The starting design was a 73-residue helical minibinder, modelled against a MarR family transcriptional regulator from Eubacteriales. All structures and binding effects described here were calculated, and none was measured.

Target: MLKAAEFFVGGQQLVRLNEKVIGEVSKDHGINATEMGILLFLSGNPSLDTAKDIVENRMMTKSSVSRAVDSLVRQGYIRTREDAFDRRITHLVLEEKADPVIELGMQAQEEAFFFLSRGISEKELENFCRIHTLIQENAREAMKSCGNKNERS

Starting binder: MSFLEELRRSSPRERRRKLREYQSEELLKSLRRRAEERGGADLSEEQRQEILEEVRREHRERRREILEALAEE

Here is the predicted structure of the unmutated complex.
């Protein structure tokens, strides 16, 4: 029987593994795990392209994201673009230089997932992936409910 | 063929994104297919490492072939 506390601790272990895995491939390209994570986030979420979007999706603190974005811009992996309607908003745009780096990061994540699936049959893994998707959807809804409570006070 | 045609009709930015997504999906499919063929859940770490090396080589060659096909336009 899986206990709730164990479930949440396990989630943190997976986050740490991802950071280790993507950090290892990113070293060869002069970037760290945080910077790689931003590139992967922007690649997988084309409509979430601001520093605020990155912070809100629990990537890092505002200061860590700001430092990482500045580094990625300096190295030519991303560029900035001002929002057409609100000049306080800065959009982040992936450059071609980022393509091979993002590809390596994605490959590393798939290989890590392959390792994590050892000892698990195809049927069990399919069930796990379905259940994982449902849990993630519920977590997203729960985050909305917490925000709504604040509005009512 | 259909995927290659879709890439040719896409903007350079969309083409890059689509290729990355395709390659990620194909990598995972190849890893899981070879694992299932060779014993599934009972594979040793050494056997799984062998599968990884084989698939990495295959993946690089497939990418090269796709990029060459796109360049022939």
């Amino acid at each position: 029987m899986l206990k709730a506390a164990e479930f949440f601790v396990g989630g943190q272990q997976l986050v740490r593994l991802n950071e280790k895995v993507i950090g290892e491939v990113s070293k060869d390209h002069g970037i760290n795990a945080t910077e790689m994570g931003i590139l992967l986030f922007l690649s997988g979420n084309p409509s979430l392209d601001t520093a605020k979007d990155i912070v809100e999706n629990r990537m890092m603190t505002k200061s860590s994201v700001s430092r990482a974005v500045d580094s990625l811009v300096r190295q030519g992996y991303i560029r900035t673009r001002e929002d057409a309607f609100d000049r306080r908003i800065t959009h982040l745009v992936l450059e071609e230089k980022a393509d091979p780096v993002i590809e390596l990061g994605m490959q590393a994540q798939e290989e890590a997932f392959f390792f994590l699936s050892r000892g698990i049959s195809e049927k069990e893994l399919e069930n796990f992936c379905r259940i994982h998707t449902l849990i993630q959807e519920n977590a997203r809804e729960a985050m909305k409910s917490c925000g709504n409570k604040n509005e009512r006070s | 063929m259909s995927f290659l045609e879709e890439l040719r009709r896409s903007s350079p930015r969309e083409r890059r994104r689509k290729l990355r997504e395709y390659q990620s999906e194909e990598l995972l499919k190849s890893l899981r297919r070879r694992a299932e063929e060779r014993g599934g859940a009972d594979l040793s770490e050494e056997q799984r490492q062998e599968i990884l090396e084989e698939v990495r080589r295959e993946h690089r060659e497939r990418r090269r072939e796709i990029l060459e096909a796109l360049a022939e336009e």

The binder lay against the target mainly through its second and third helices. Binder residues L31, A35, R48, I51 and L52 gathered around target F114. Salt bridges linked binder R16 and R20 to target D99, R32 to E122, R56 to E111, and R63 to E103. Each variant below was compared with the baseline, the best design up to that point, and all mutations were in the binder.

## Variant 1: I51F and R63L

Together, I51F and R63L gave a large predicted loss. In helix 3, I51 had touched target F114 and R63 had paired with target E103. The model could not place the variant reliably. Added bulk or the missing charge could have been responsible.

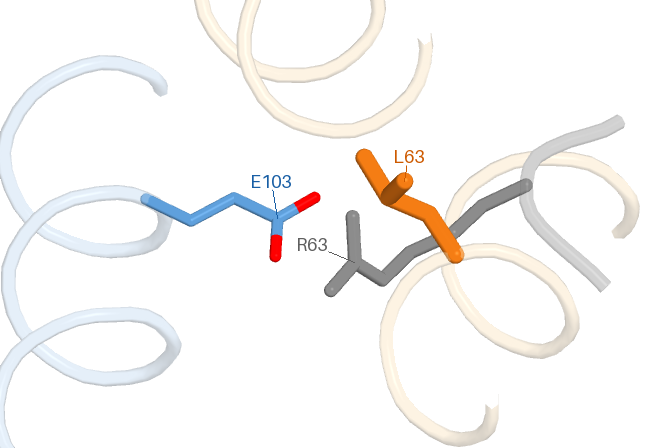
R63L near target E103, overlaid on the baseline pose, with the old side chain gray, the new one orange and target residues blue. Only one of the repeated predictions is pictured each time, with dashes for its possible hydrogen bonds; the text goes by what most predictions agree on, which may be fewer bonds.

## Variant 2: R48L

The calculation favored R48L, which became the baseline. In helix 3, arginine had hydrogen-bonded to the backbone of target F114 and touched F114 and R118. Leucine kept only the F114 contact, but binder S24, L28 and L31 gained contacts with target E110, F114 and E111, respectively. A medium-sized hydrophobic residue probably suited this aromatic patch better than a positive charge beside R118.

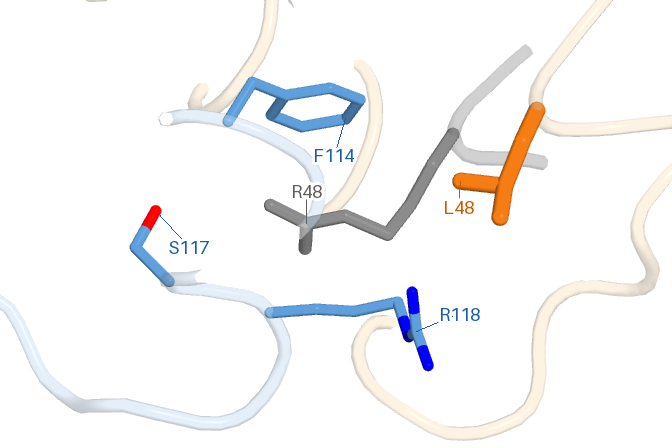
R48L with target F114, S117 and R118.

## Variant 3: R20N and L27Y

R20N with L27Y, both in helix 2, produced a predicted gain and was carried forward. Asparagine gave up arginine's salt bridge to target D99 and its contacts with I102 and E103, while keeping M106 and a hydrogen bond to S43. Tyrosine retained leucine's contacts with target Q107 and E110 and reached E111, adding a hydrogen bond. Its ring and hydroxyl plausibly suit this polar surface, though neither mutation was tested alone.

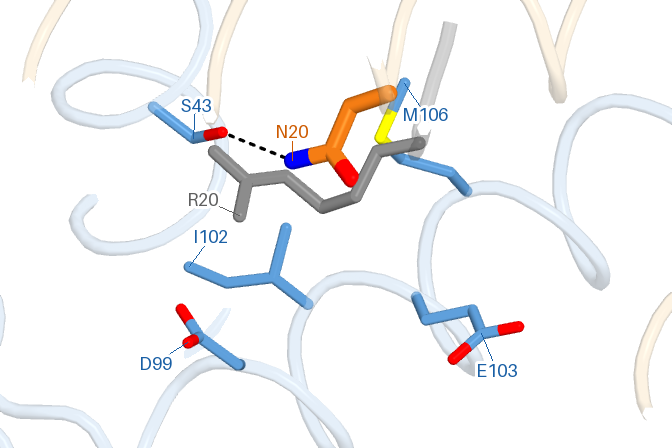
R20N with target S43, D99, I102, E103 and M106.

## Variant 4: R32D

R32D made the design far less likely to bind, by the model. From helix 2, R32 had touched target F114 and L125, hydrogen-bonded to S117 and the I120 backbone, and paired with E122. No dependable arrangement emerged for the variant. Aspartate was presumably too short for this network, and its charge would repel E122.

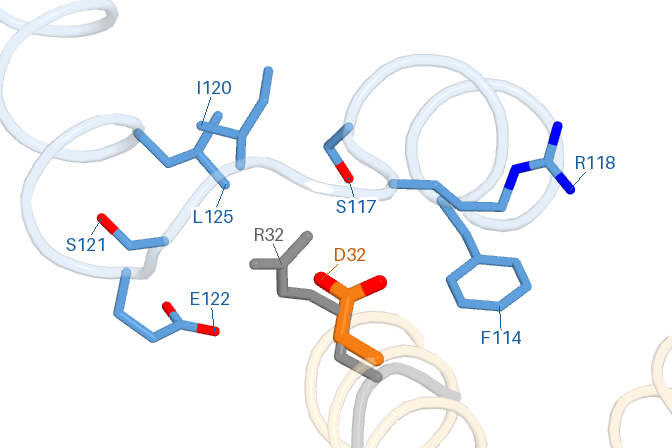
R32D overlaid on the baseline pose, near target F114, S117, I120, E122 and L125.

## Variant 5: L48G

L48G was disfavored by the calculation. Leucine had rested against target F114, whereas glycine made no lasting contact. This suggests that the benefit of R48L involved leucine's own packing, beyond removal of a charge. Glycine also tends to destabilize helices.

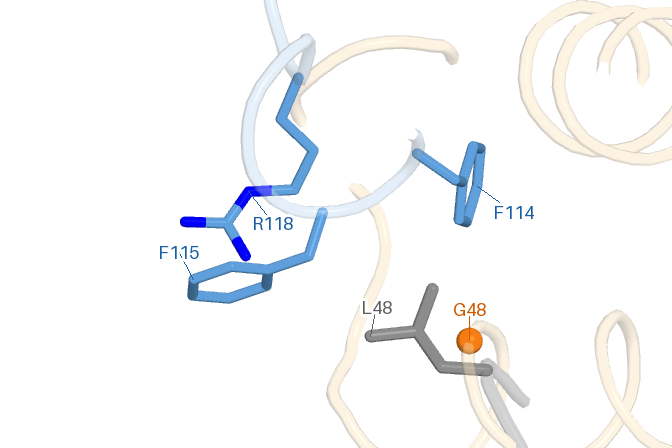
L48G with target F114, F115 and R118.

## Variant 6: E14Q and H59R

A predicted loss followed E14Q and H59R. In helix 2, E14 had grazed target P46, and glutamine lost that contact. In helix 3, arginine reached target Q107 and hydrogen-bonded to it, where histidine had made no stable contact. Meanwhile, binder N20 lost its hydrogen bond to target S43. A new bond in one place did not ensure a better interface overall.

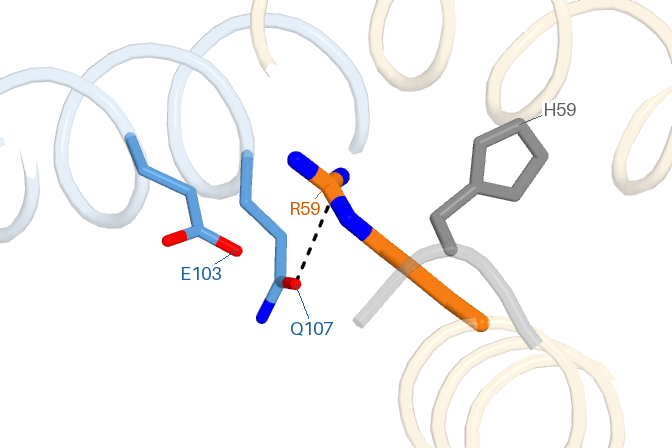
H59R with target E103 and Q107.

## Variant 7: R56W

The calculation strongly disfavored R56W. This helix 3 arginine had formed a salt bridge with target E111, and with tryptophan the binder's placement became uncertain. A rigid, neutral ring was probably a poor substitute for a flexible positive side chain facing an acid.

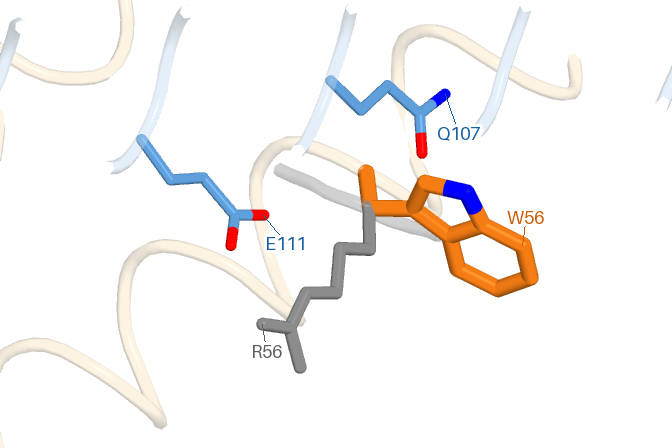
R56W overlaid on the baseline pose, near target Q107 and E111.

## Variant 8: R17Y and L31M

R17Y and L31M left predicted binding essentially unchanged, so the baseline stayed. Both sat in helix 2. Tyrosine kept arginine's contact with target P46 and added G44, while methionine kept leucine's contacts with E111 and F114 and added E110. The pair was tolerated, but its broader contact brought no evident benefit.

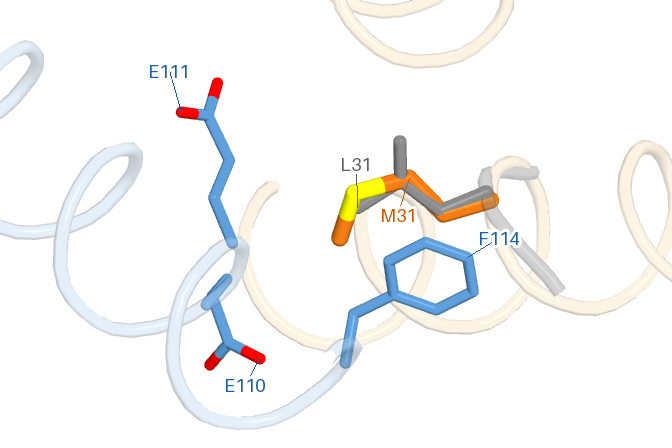
L31M with target E110, E111 and F114.

## Variant 9: R16K and A41L

With R16K and A41L the design was more likely to bind, by the model, and both joined the baseline. In helix 2, lysine preserved the salt bridge to target D99 but lost the contact with L94. In the loop after that helix, A41 had lacked a persistent contact. Leucine lay against target R118 and G119, and the backbone of binder G40 gained a hydrogen bond to R118. Better loop contact is a plausible explanation, although the lysine may have contributed.

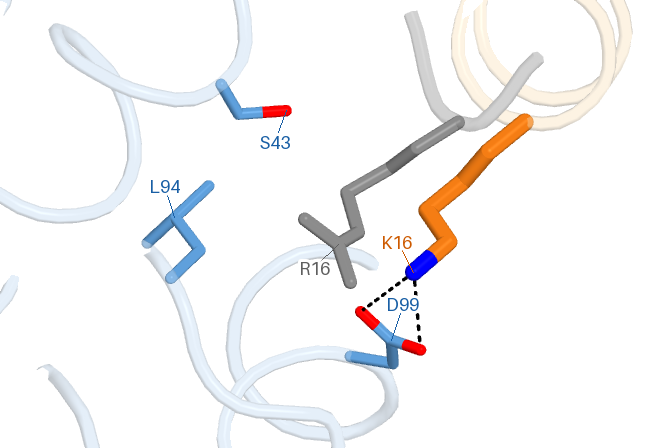
R16K with target S43, L94 and D99.

## Variant 10: L31V and L52N

Combining L31V and L52N led to a predicted loss. Valine still touched target F114 but no longer reached E111. In helix 3, asparagine hydrogen-bonded to E111 but lost leucine's contact with target F115. Binder Y27 also lost Q107 and E111, while R56 gained contacts with Q107 and E110. The new interactions apparently did not make up for thinner hydrophobic packing and the change at Y27.

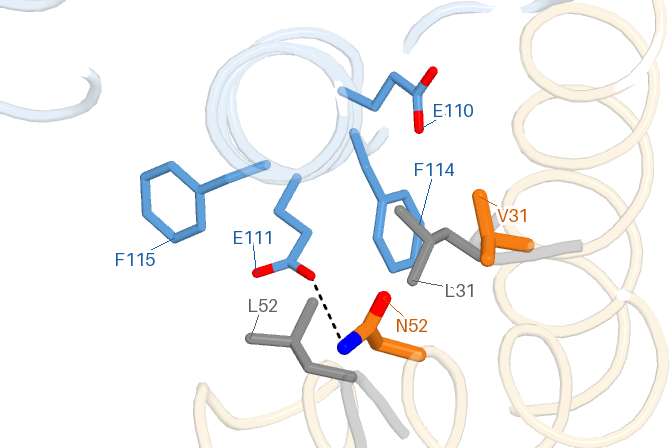
L31V and L52N with target E110, E111, F114 and F115.

## Variant 11: H59N

The calculation was indifferent to H59N, and it was not kept. Histidine had only brushed target Q107. Asparagine made no consistent contact, and binder R56 touched Q107 instead. Position 59 appeared to contribute little.

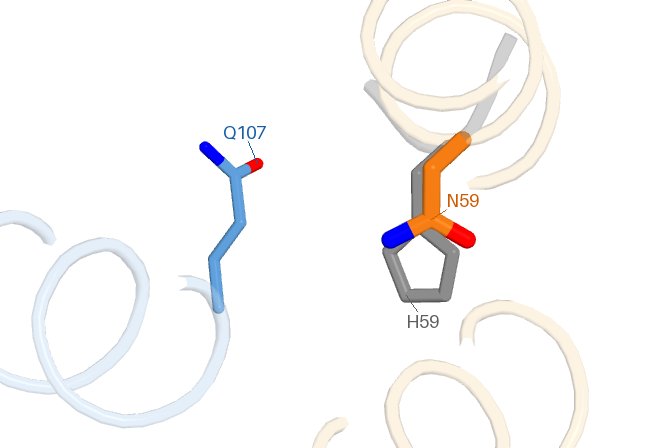
H59N with target Q107.

## Variant 12: E36I and L41P

E36I plus L41P was less likely to bind, by the model. At the end of helix 2, isoleucine grazed target E122, where glutamate had made no regular contact. Proline lost leucine's contact with target R118 and scarcely reached G119. The G40 hydrogen bond also disappeared, as did binder L48's contacts with target F115 and R118. Short, rigid proline may have disturbed the loop, though its effect was not isolated.

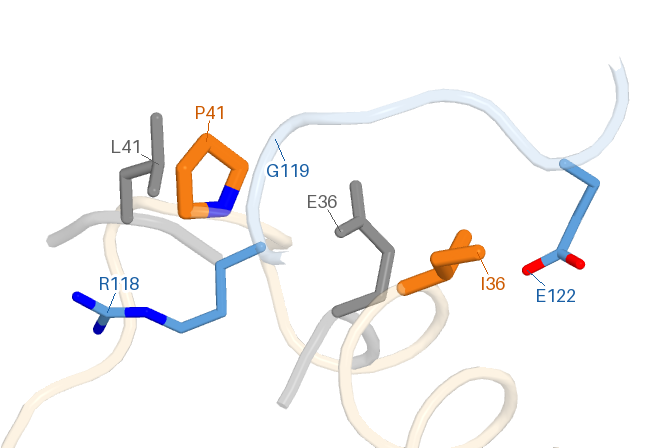
L41P and E36I with target R118, G119 and E122.

## Variant 13: L48F and R63Q

A large predicted loss came with L48F and R63Q. By this stage, L48 touched target F114, F115 and R118, and phenylalanine kept only the aromatic partners. Glutamine reduced the salt bridge with target E103 to a hydrogen bond. Binder I51 and H59 gained contacts, but S24 lost target E110, L52 lost F115, and G40 lost R118. The ring may have shifted the fit, or the missing charge may have mattered.

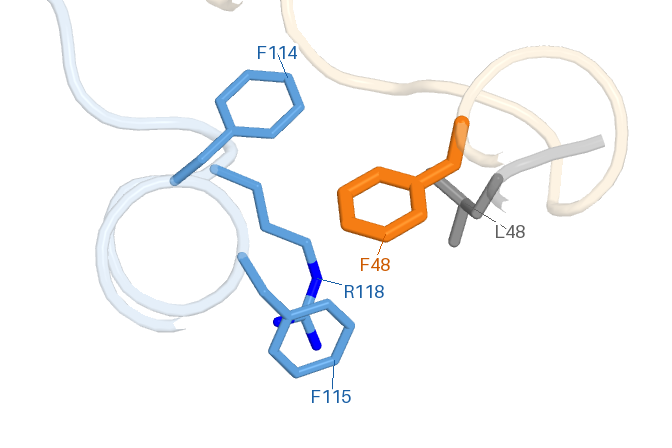
L48F with target F114, F115 and R118.

## Variant 14: L28I and L31V

L28I with L31V was heavily disfavored by the calculation. In helix 2, L28 had touched target F113 and F114, and L31 had touched E111 and F114. The variant had no trustworthy docked structure. Both replacements branch close to the backbone, which can alter packing and weaken a helix, so hydrophobicity alone was probably insufficient.

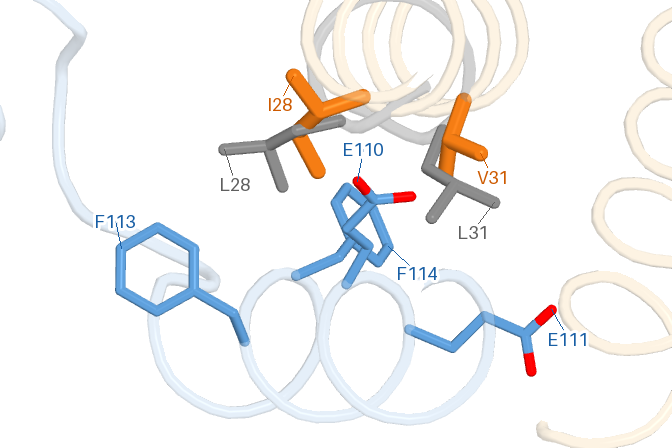
L28I and L31V overlaid on the baseline pose, near target E110, E111, F113 and F114.

## Variant 15: Y27F and L48V

Y27F and L48V brought a steep predicted loss. Phenylalanine kept tyrosine's packing against target Q107, E110 and E111, but lacked the hydroxyl to bond with E111. Valine only skimmed target F114, losing leucine's reach to F115 and R118. Binder G40 and L52 also lost R118 and F115, respectively. Either mutation could have driven the result.

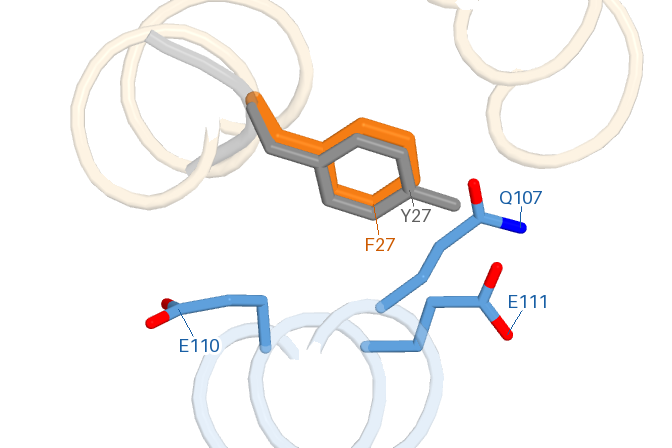
Y27F with target Q107, E110 and E111.

## Variant 16: Q23I and E25K

Q23I and E25K yielded a predicted gain and were kept. Neither helix 2 position made sustained contact with the target before or after, so the contacts do not explain the result.

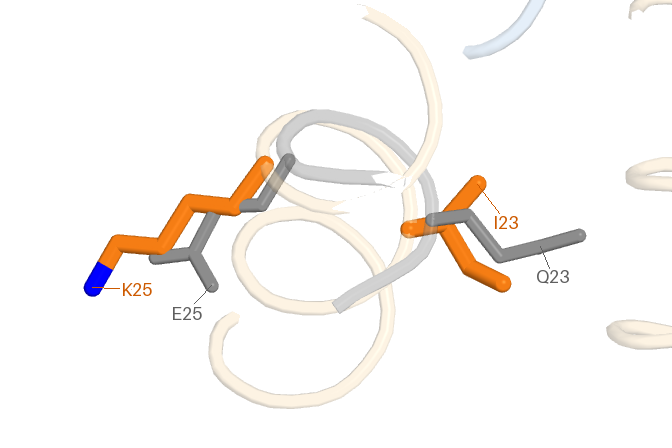
Q23I and E25K, with no target residue close enough to be drawn.

## The final design

Variant 16 was the best overall, with a confidently modelled interface and a large predicted gain over the start. It carried R16K, R20N, Q23I, E25K, L27Y, A41L and R48L.

Final binder: MSFLEELRRSSPRERKRKLNEYISKEYLKSLRRRAEERGGLDLSEEQLQEILEEVRREHRERRREILEALAEE

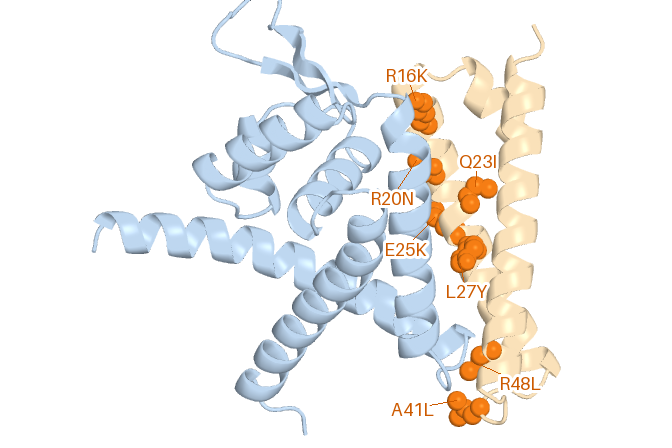
The final complex, with the target pale blue, the binder pale orange and side chains that differ from the start as orange spheres.

For this target, the predictions favored hydrophobic cover over F113, F114 and F115, supplied by binder leucines at 28, 31, 48 and 52. Position 48 had the most direct evidence, with leucine preferred to both arginine and glycine. Methionine at 31 was tolerated in a pair.

Around that patch, they favored binder R32 facing target S117, I120 and E122, and R56 facing E111. With less certainty, because the mutations came in pairs, they supported Y27 bonding to target E111, R63 pairing with E103, and L41 against R118 and G119.

The clearest choices to avoid, by the model, were aspartate at 32, tryptophan at 56 and glycine at 48. Disfavored pairs also cautioned against isoleucine at 28, valine at 31 or 48, phenylalanine at 48 or 51, asparagine at 52 and proline at 41.